The target was a DUF3304 domain-containing protein from Xanthomonas massiliensis, or possibly one domain of it: MVDDPDLLVKHGVTITTFNYTDHAINDVVVNGVWTGRVHVYSEGGGAGGLLVPRDRNKQYRVKVEWEVGSHYDLKTNRYQRDKPQLVHHEAIIPIKFPYPKSIHFLAVHFYPDGHVEAEFTDDFAERRVPAPEDFDLGAGSRE

The starting binder was a nanobody: DVQLQASGGGSVQAGGSLRLSCVASQNVFRYSFSGWYRQVPGSQRERVALINRDFIFYAGSVEGRFTISRDNAKNSIYLQMNNLKPEDSAVYYCRANGGGTYWGQGTQVTVSS

Here is the predicted structure of the unmutated complex.
């Protein structure tokens, strides 16, 4: 069965993750594909091999699992050293419709209120939410 | 506001090597995606290589010949281009995310037969 109209046998997309929250997001898994941790206000991902559906007129969903990690304190520009609790989350979410003509990435966006959004993109997506102004891109990243 | 400065382009014969550099005015490469793109006039910009802390991606046409790397101490990313072909001739742009999306102005690579 080389040509299944609802499945792409040899196609995969690269997962990209976007963290808009003040916590690290750990152990991100999308439809069973582990893609790692994403630092606060930053991007992650990189795992490939997620299948792309052939039928572009159908609403697809993905299962996203993640762990909320350490809180990042903007006043000190450091993660809190004490990790009082790691909380596991999962959601089955729609992939934003309609899909682009060319697909190379699945972008997964984590928002401060805890909701998650997913979209196929042709290119490396832009951030939807800028990092806070007091997030120190240079000096805070020295450690 | 972040500025990116791309350099290292030039003219070489086929089979030659070049190394591109992209220096950022702030350390935006540590936790965010960055990479190299290229564009031939009249064509769409092509992804060449991406990097972040945990992962590297290459376009199939350059895999095995190009190597992207990062030096956080110098706020820089690099593209080592080996075994260059005429098809690699383009303006090469660096891109960084890191609180926003930023592009360098580009550096010309020309590969002669």
């Amino acid at each position: 069965m080389v040509d299944d109209p609802d499945l792409l046998v040899k196609h995969g997309v690269t997962i990209t993750t976007f963290n808009y929250t003040d916590h690290a997001i750990n152990d991100v898994v999308v439809n069973g594909v582990w893609t790692g941790r994403v630092h606060v206000y930053s991007e992650g991902g990189g795992a490939g091999g997620l299948l792309v559906p052939r039928d572009r007129n159908k609403q697809y969903r993905v299962k996203v699992e993640w762990e909320v990690g350490s809180h990042y304190d903007l006043k000190t520009n450091r993660y809190q050293r004490d990790k009082p609790q790691l909380v596991h989350h999962e959601a089955i979410i729609p992939i934003k419709f309609p899909y682009p003509k060319s697909i190379h990435f699945l972008a997964v966006h984590f928002y401060p209120d805890g909701h998650v959004e997913a979209e196929f993109t042709d290119d490396f997506a832009e951030r939807r939410v800028p990092a806070p102004e007091d997030f120190d891109l240079g000096a805070g990243s020295r450690e | 506001d972040v500025q990116l400065q791309a350099s290292g382009g030039g003219s070489v014969q086929a089979g030659g090597s070049l190394r591109l550099s992209c220096v950022a005015s702030q350390n935006v490469f540590r936790y965010s995606f960055s990479g190299w793109y290229r564009q031939v006039p009249g064509s769409q910009r092509e992804r060449v290589a991406l990097i972040n802390r945990d992962f590297i991606f290459y376009a199939g046409s350059v895999e095995g010949r190009f190597t992207i790397s990062r030096d956080n101490a110098k706020n820089s990313i690099y593209l080592q281009m080996n075994n260059l072909k005429p098809e690699d001739s383009a303006v090469y742009y660096c891109r960084a995310n890191g609180g926003g999306t930023y592009w360098g102005q580009g550096t010309q690579v020309t590969v002669s037969s």

The site included a glycine-rich strand of the target (E43 to G46), strand residues T14, T16, H104 and F105, and a loop (D122 to R127) where F124 sat among mostly acidic neighbours. Numbering runs sequentially along each chain and follows no antibody scheme. All structures and effects described here were computed, not measured in experiments. Each design was made from the best one so far, called the reference, and compared with it.

## Design 1: F55 and T101

With F55->V in CDR2 and T101->I in CDR3, the modelled interface deteriorated sharply. F55 had rested against target T14 and G46, and T101 against target E126, but the variant could not be placed reliably. Valine may have been too short to replace the ring, though either change could be responsible.

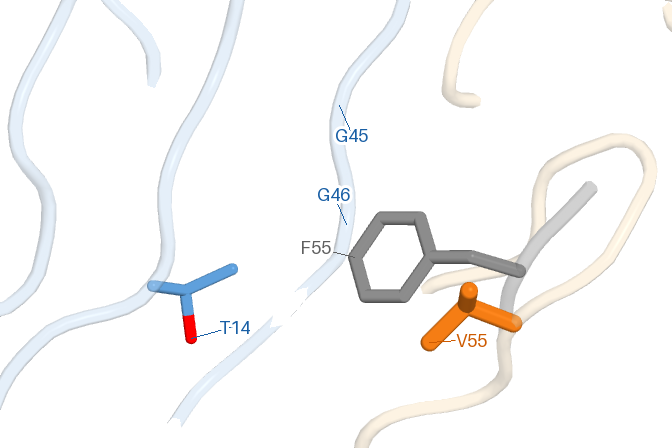
F55->V beside target T14, G45 and G46, with the old side chain gray, the new one orange and target residues blue. Here and below, any dashes link polar atoms that lie close in one sampled model; the description keeps to bonds found in a majority of the models.

## Design 2: F33

F33->N in CDR1 was predicted to be helpful, and this design became the reference. Asparagine gave up the ring's contacts with target T16 and G44 but still touched E43 and F124 and kept the backbone hydrogen bond to E43. A smaller, neutral polar group may sit more comfortably beside that glutamate.

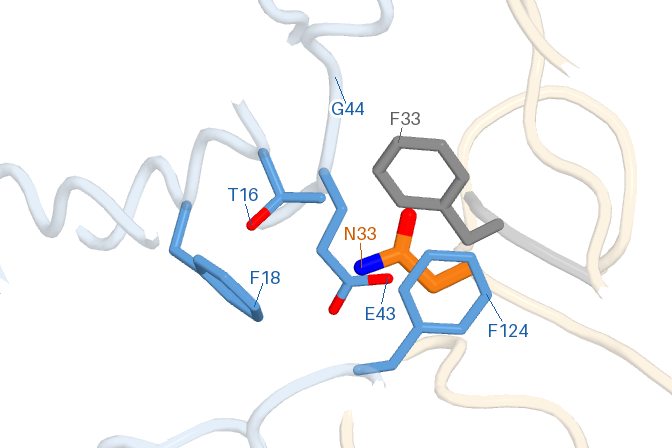
F33->N among target T16, F18, E43, G44 and F124.

## Design 3: D54

D54->L in CDR2 was expected to give a weaker binder. Leucine lay against target G45 and G46, which aspartate had only grazed, so the contacts do not explain the loss.

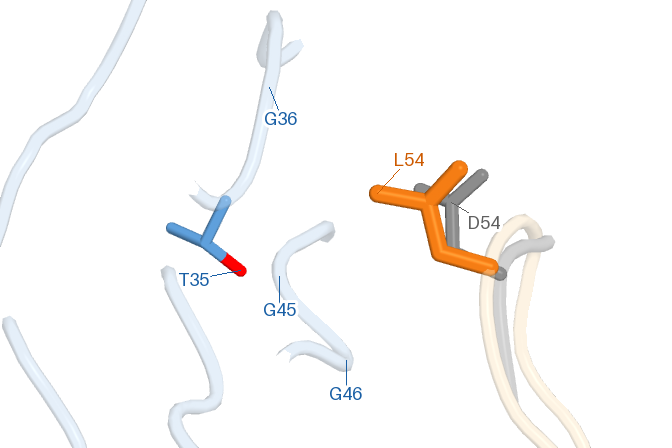
D54->L near target T35, G36, G45 and G46.

## Design 4: Y31 and G99

Combining Y31->G in CDR1 with G99->S in CDR3 was predicted to be harmful. G31 kept the backbone pairing with target E43 but lost tyrosine's contacts with H39, G140 and E143. Position 99 exchanged a backbone hydrogen bond to target A131 for contact with P130. Either loss could have mattered.

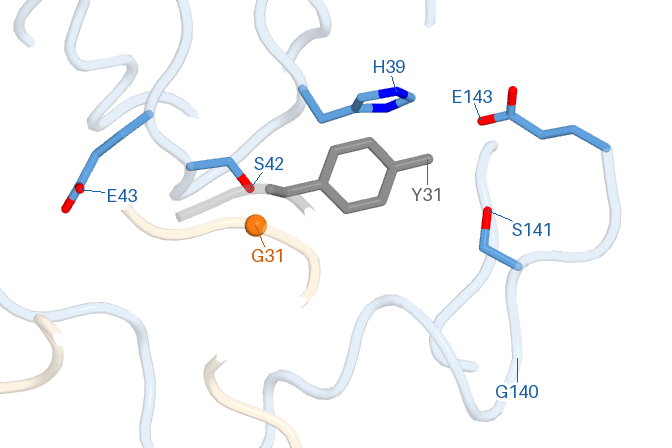
Y31->G with target H39, S42, E43, G140 and E143.

## Design 5: N33 and T101

N33->D and T101->S made the modelled interface far worse, leaving no dependable binding position. N33 had touched target E43, so aspartate would plausibly have put two negative charges together. The serine's share could not be separated.

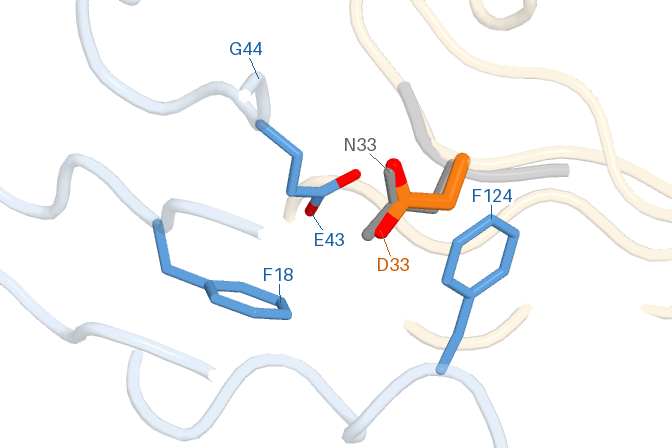
N33->D overlaid on the reference pose, near target F18, E43, G44 and F124.

## Design 6: Y31 and G98

The modelled interface deteriorated with Y31->F and the CDR3 change G98->S. Phenylalanine still met target H39 but, lacking a hydroxyl, lost the hydrogen bonds to G140 and E143. S98 only brushed target E43 and L137, apparently offering little in return.

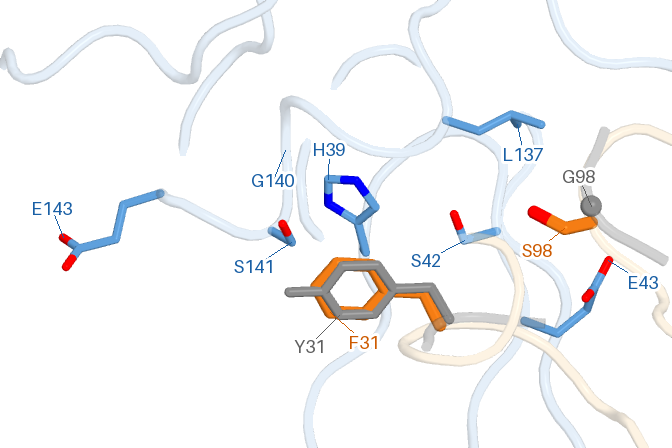
Y31->F and G98->S with target H39, E43, L137, G140 and E143.

## Design 7: S34

S34->A in CDR1 was predicted to be harmless, and the reference stayed as it was. Both side chains scarcely reached target F124, suggesting that the hydroxyl contributed little.

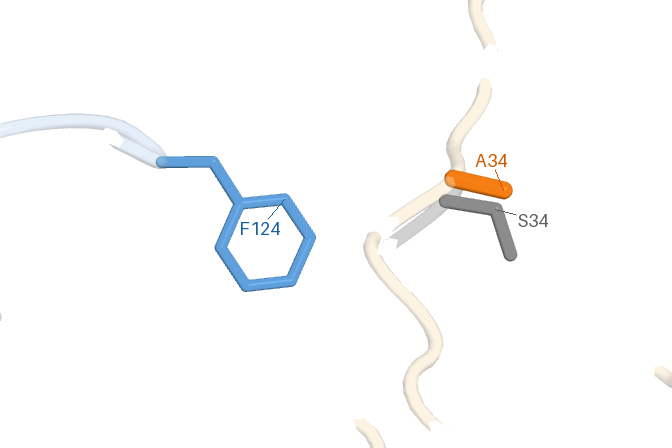
S34->A beside target F124.

## Design 8: F57 and G99

F57->E in CDR2 and G99->D improved the modelled interface, and both were kept. F57 had leaned on target H104 and F105. Glutamate stayed against H104 and added a hydrogen bond to it, a natural pairing of carboxylate and histidine. D99 lost the backbone bond to target A131 and hardly touched P130. That makes E57 the likelier contributor, though neither change was tested alone.

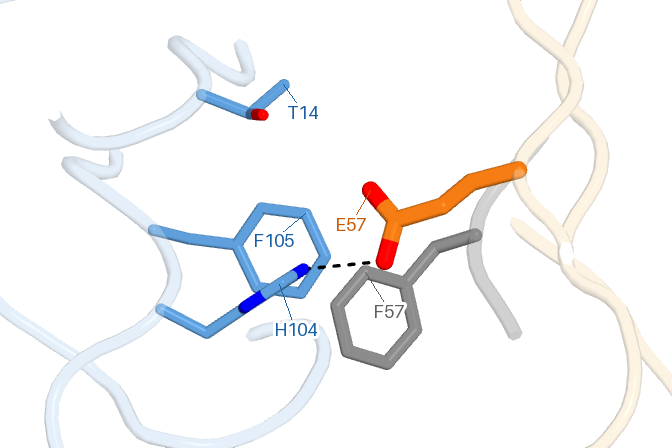
F57->E with target T14, H104 and F105.

## Design 9: G98

A weaker binder was expected from G98->Y. Glycine had skimmed target R127, while tyrosine reached L137. The added contact may not have repaid the loss of glycine's flexibility in CDR3.

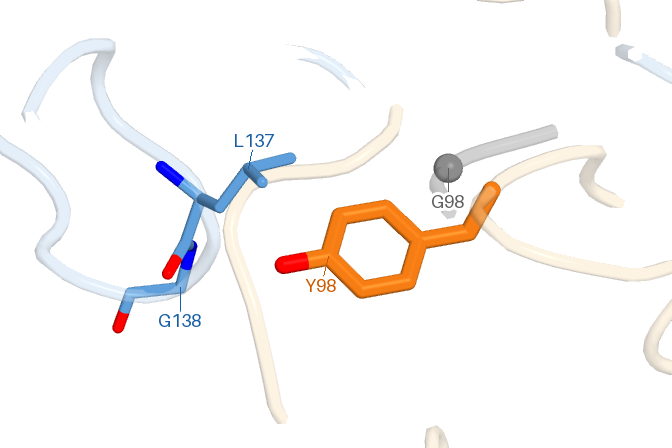
G98->Y near target L137 and G138.

## Design 10: Y31, N52 and T101

Together, Y31->N, N52->L and T101->S were predicted to be helpful and made the new reference. N31 preserved the contact with target S42 and the backbone pairing with E43. In CDR2, position 52 traded a hydrogen bond to target G44 for packing against T16, G46 and F124, surfaces suited to leucine. S101 hydrogen-bonded to target E126, which threonine had hardly reached in the previous reference. The gain cannot be assigned to any one change.

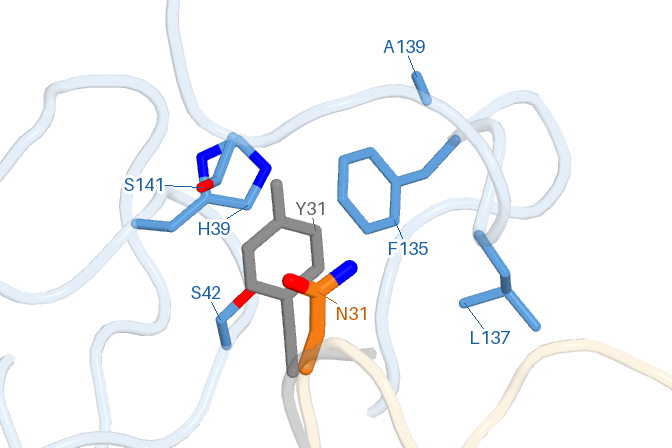
Y31->N with target H39, S42, F135, L137 and S141.

## Design 11: S32, N33 and L52

S32->V, N33->F and L52->H worsened the modelled interface. In CDR1, valine could not replace serine's hydrogen bond to target R127, and F33 regained target T16 and G44 at the cost of a side-chain bond to E43. H52 left leucine's partners for target E43 and G44. Lost polar bonds and lost nonpolar packing may both have counted.

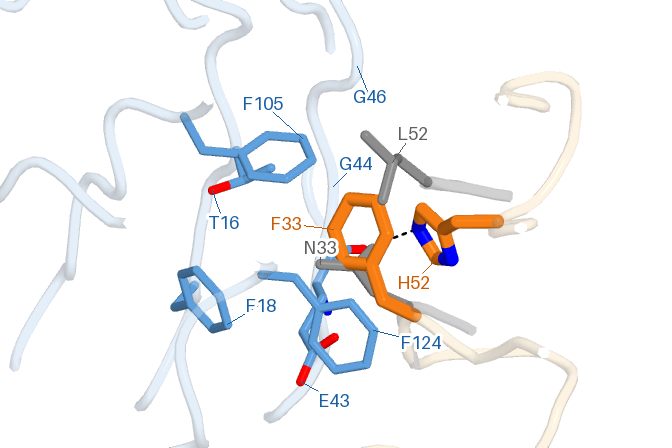
N33->F and L52->H among target T16, E43, G44, G46 and F124.

## Design 12: G98

On the updated reference, G98->Y was predicted to be very harmful. Tyrosine again met target L137, and its backbone now bonded to R127, which glycine had only grazed. Binder R53 lost a hydrogen bond to target S141. These contacts hardly explain so large a drop, and the loop may simply need glycine here.

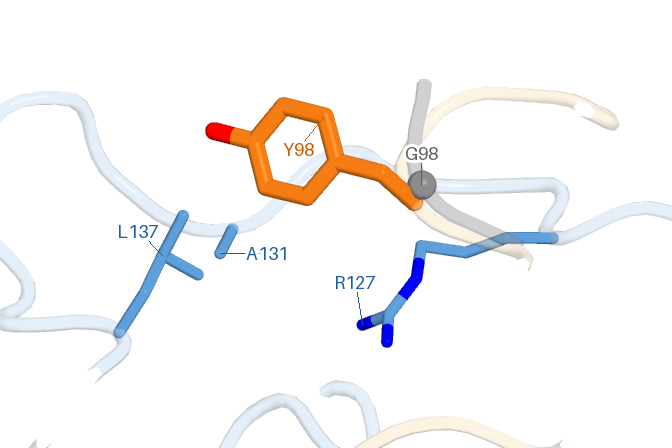
G98->Y with target R127, A131 and L137.

## Design 13: N33, F55 and R95

The design carrying N33->H, F55->Y and R95->Y was expected to be a much weaker binder, and had no reliable placement. R95 in CDR3 had formed a salt bridge with target D123 and held F124 through packing and a bond to its backbone. Removing that charge is a plausible cause, but larger residues at 33, beside target E43, and at 55, against T14, G46 and A47, could also have interfered.

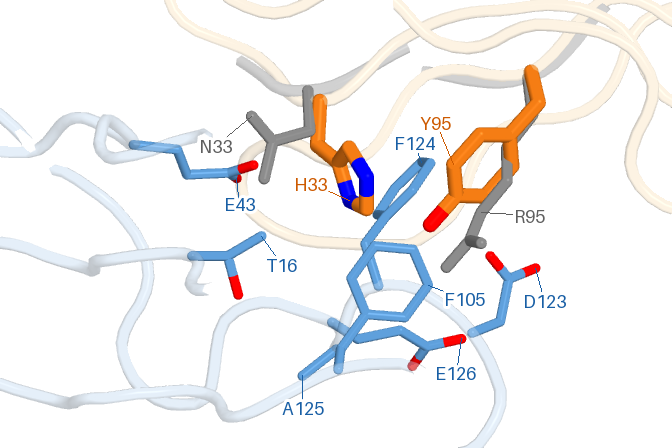
N33->H and R95->Y overlaid on the reference pose, with target T16, E43, D123 and F124.

## Design 14: L52

L52->K alone made the modelled interface deteriorate severely, with no convincing bound arrangement. Leucine had nestled against target T16, G46 and F124, where lysine would probably have buried a charge without a partner.

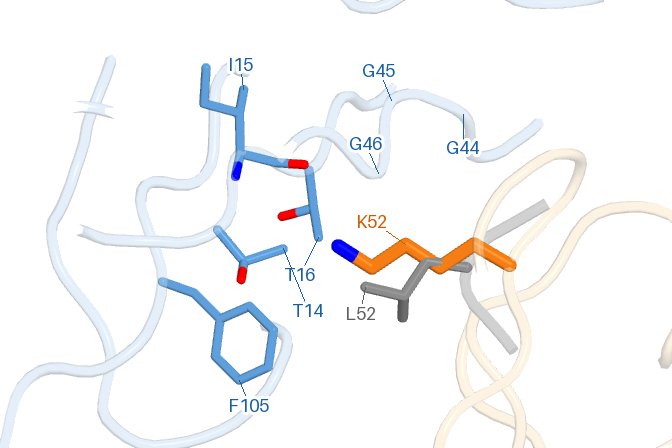
L52->K overlaid on the reference pose, near target T14, T16, G44, G46 and F105.

## Design 15: S32

S32->K left the modelled interface about level and was not kept. A hydrogen bond to target R127 gave way to two neighbouring positive charges. New bonds from binder N33 to target G44 and from binder R47 to target H104 may have compensated.

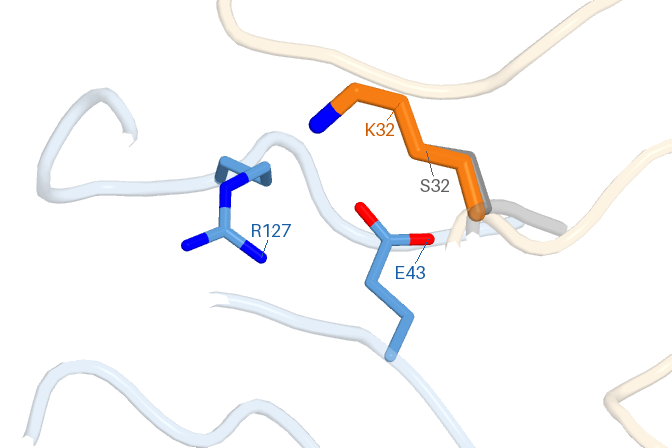
S32->K beside target E43 and R127.

## Design 16: R53

R53->G in CDR2 was expected to give a stronger binder and was carried forward. Arginine had touched target G44 and bonded to S141, but it also lay near the target's positively charged R37. Glycine made only faint contact with target E43 to G45. Relief of repulsion, or a freer backbone, may have outweighed the lost contacts.

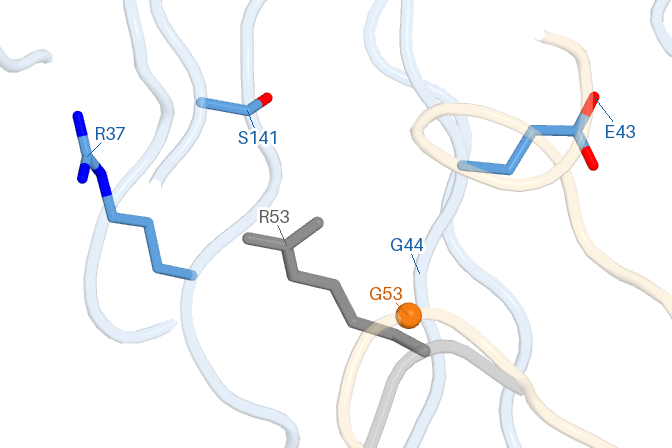
R53->G with target R37, E43, G44 and S141.

## Design 17: R95

With R95->F, the modelled interface deteriorated greatly. The salt bridge to target D123 and the hold on F124 vanished, and phenylalanine found no lasting partner. The binder shifted, and its CDR1 lost contacts with target S42 and R127, suggesting that arginine had anchored the whole arrangement.

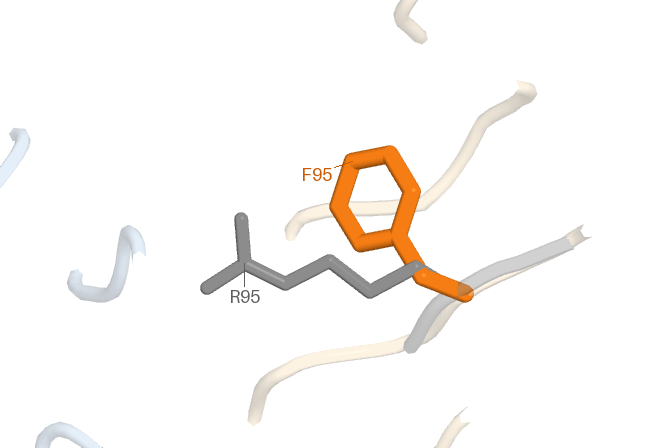
R95->F with the old binder overlaid on the new pose and no target residue near enough to draw.

## What this target wants

Design 16 was the best overall, with a confidently predicted interface far better than the starting one. It carried Y31->N, F33->N, N52->L, R53->G, F57->E, G99->D and T101->S.

Its sequence was: DVQLQASGGGSVQAGGSLRLSCVASQNVFRNSNSGWYRQVPGSQRERVALILGDFIEYAGSVEGRFTISRDNAKNSIYLQMNNLKPEDSAVYYCRANGDGSYWGQGTQVTVSS

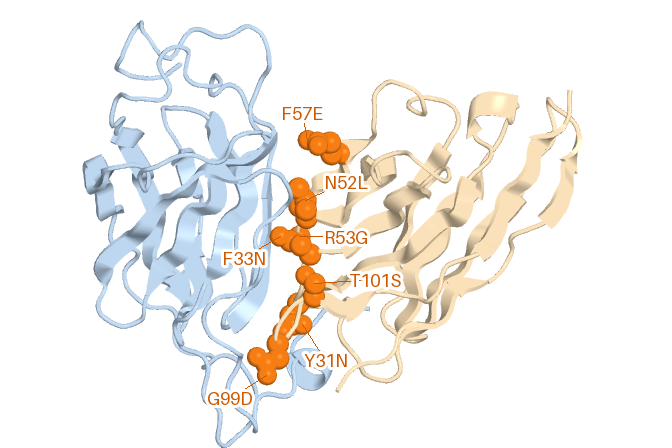
The final complex, with the target pale blue, the binder pale orange and side chains that differ from the start as orange spheres.

The predictions favor arginine at binder position 95, facing target D123 and F124. Framework residues Y37 and R47 also held D123, though neither was varied. In CDR1, they favor small, neutral polar residues: N31 and N33 bonded to target E43 through their backbones, while S32, more tolerant of change, bonded to R127. In CDR2, they favor nonpolar packing by L52 and F55 against target T14, T16 and the glycine-rich strand. Binder E57 and S101 added hydrogen bonds, ending with target T14 and E126 respectively, though both arrived alongside other changes.

The predictions also favor glycine at binder positions 53 and 98. They argue against an aromatic ring at 95 or 98, positive charge at 52 or 53, leucine at 54 and, less certainly, an acid or a ring at 33.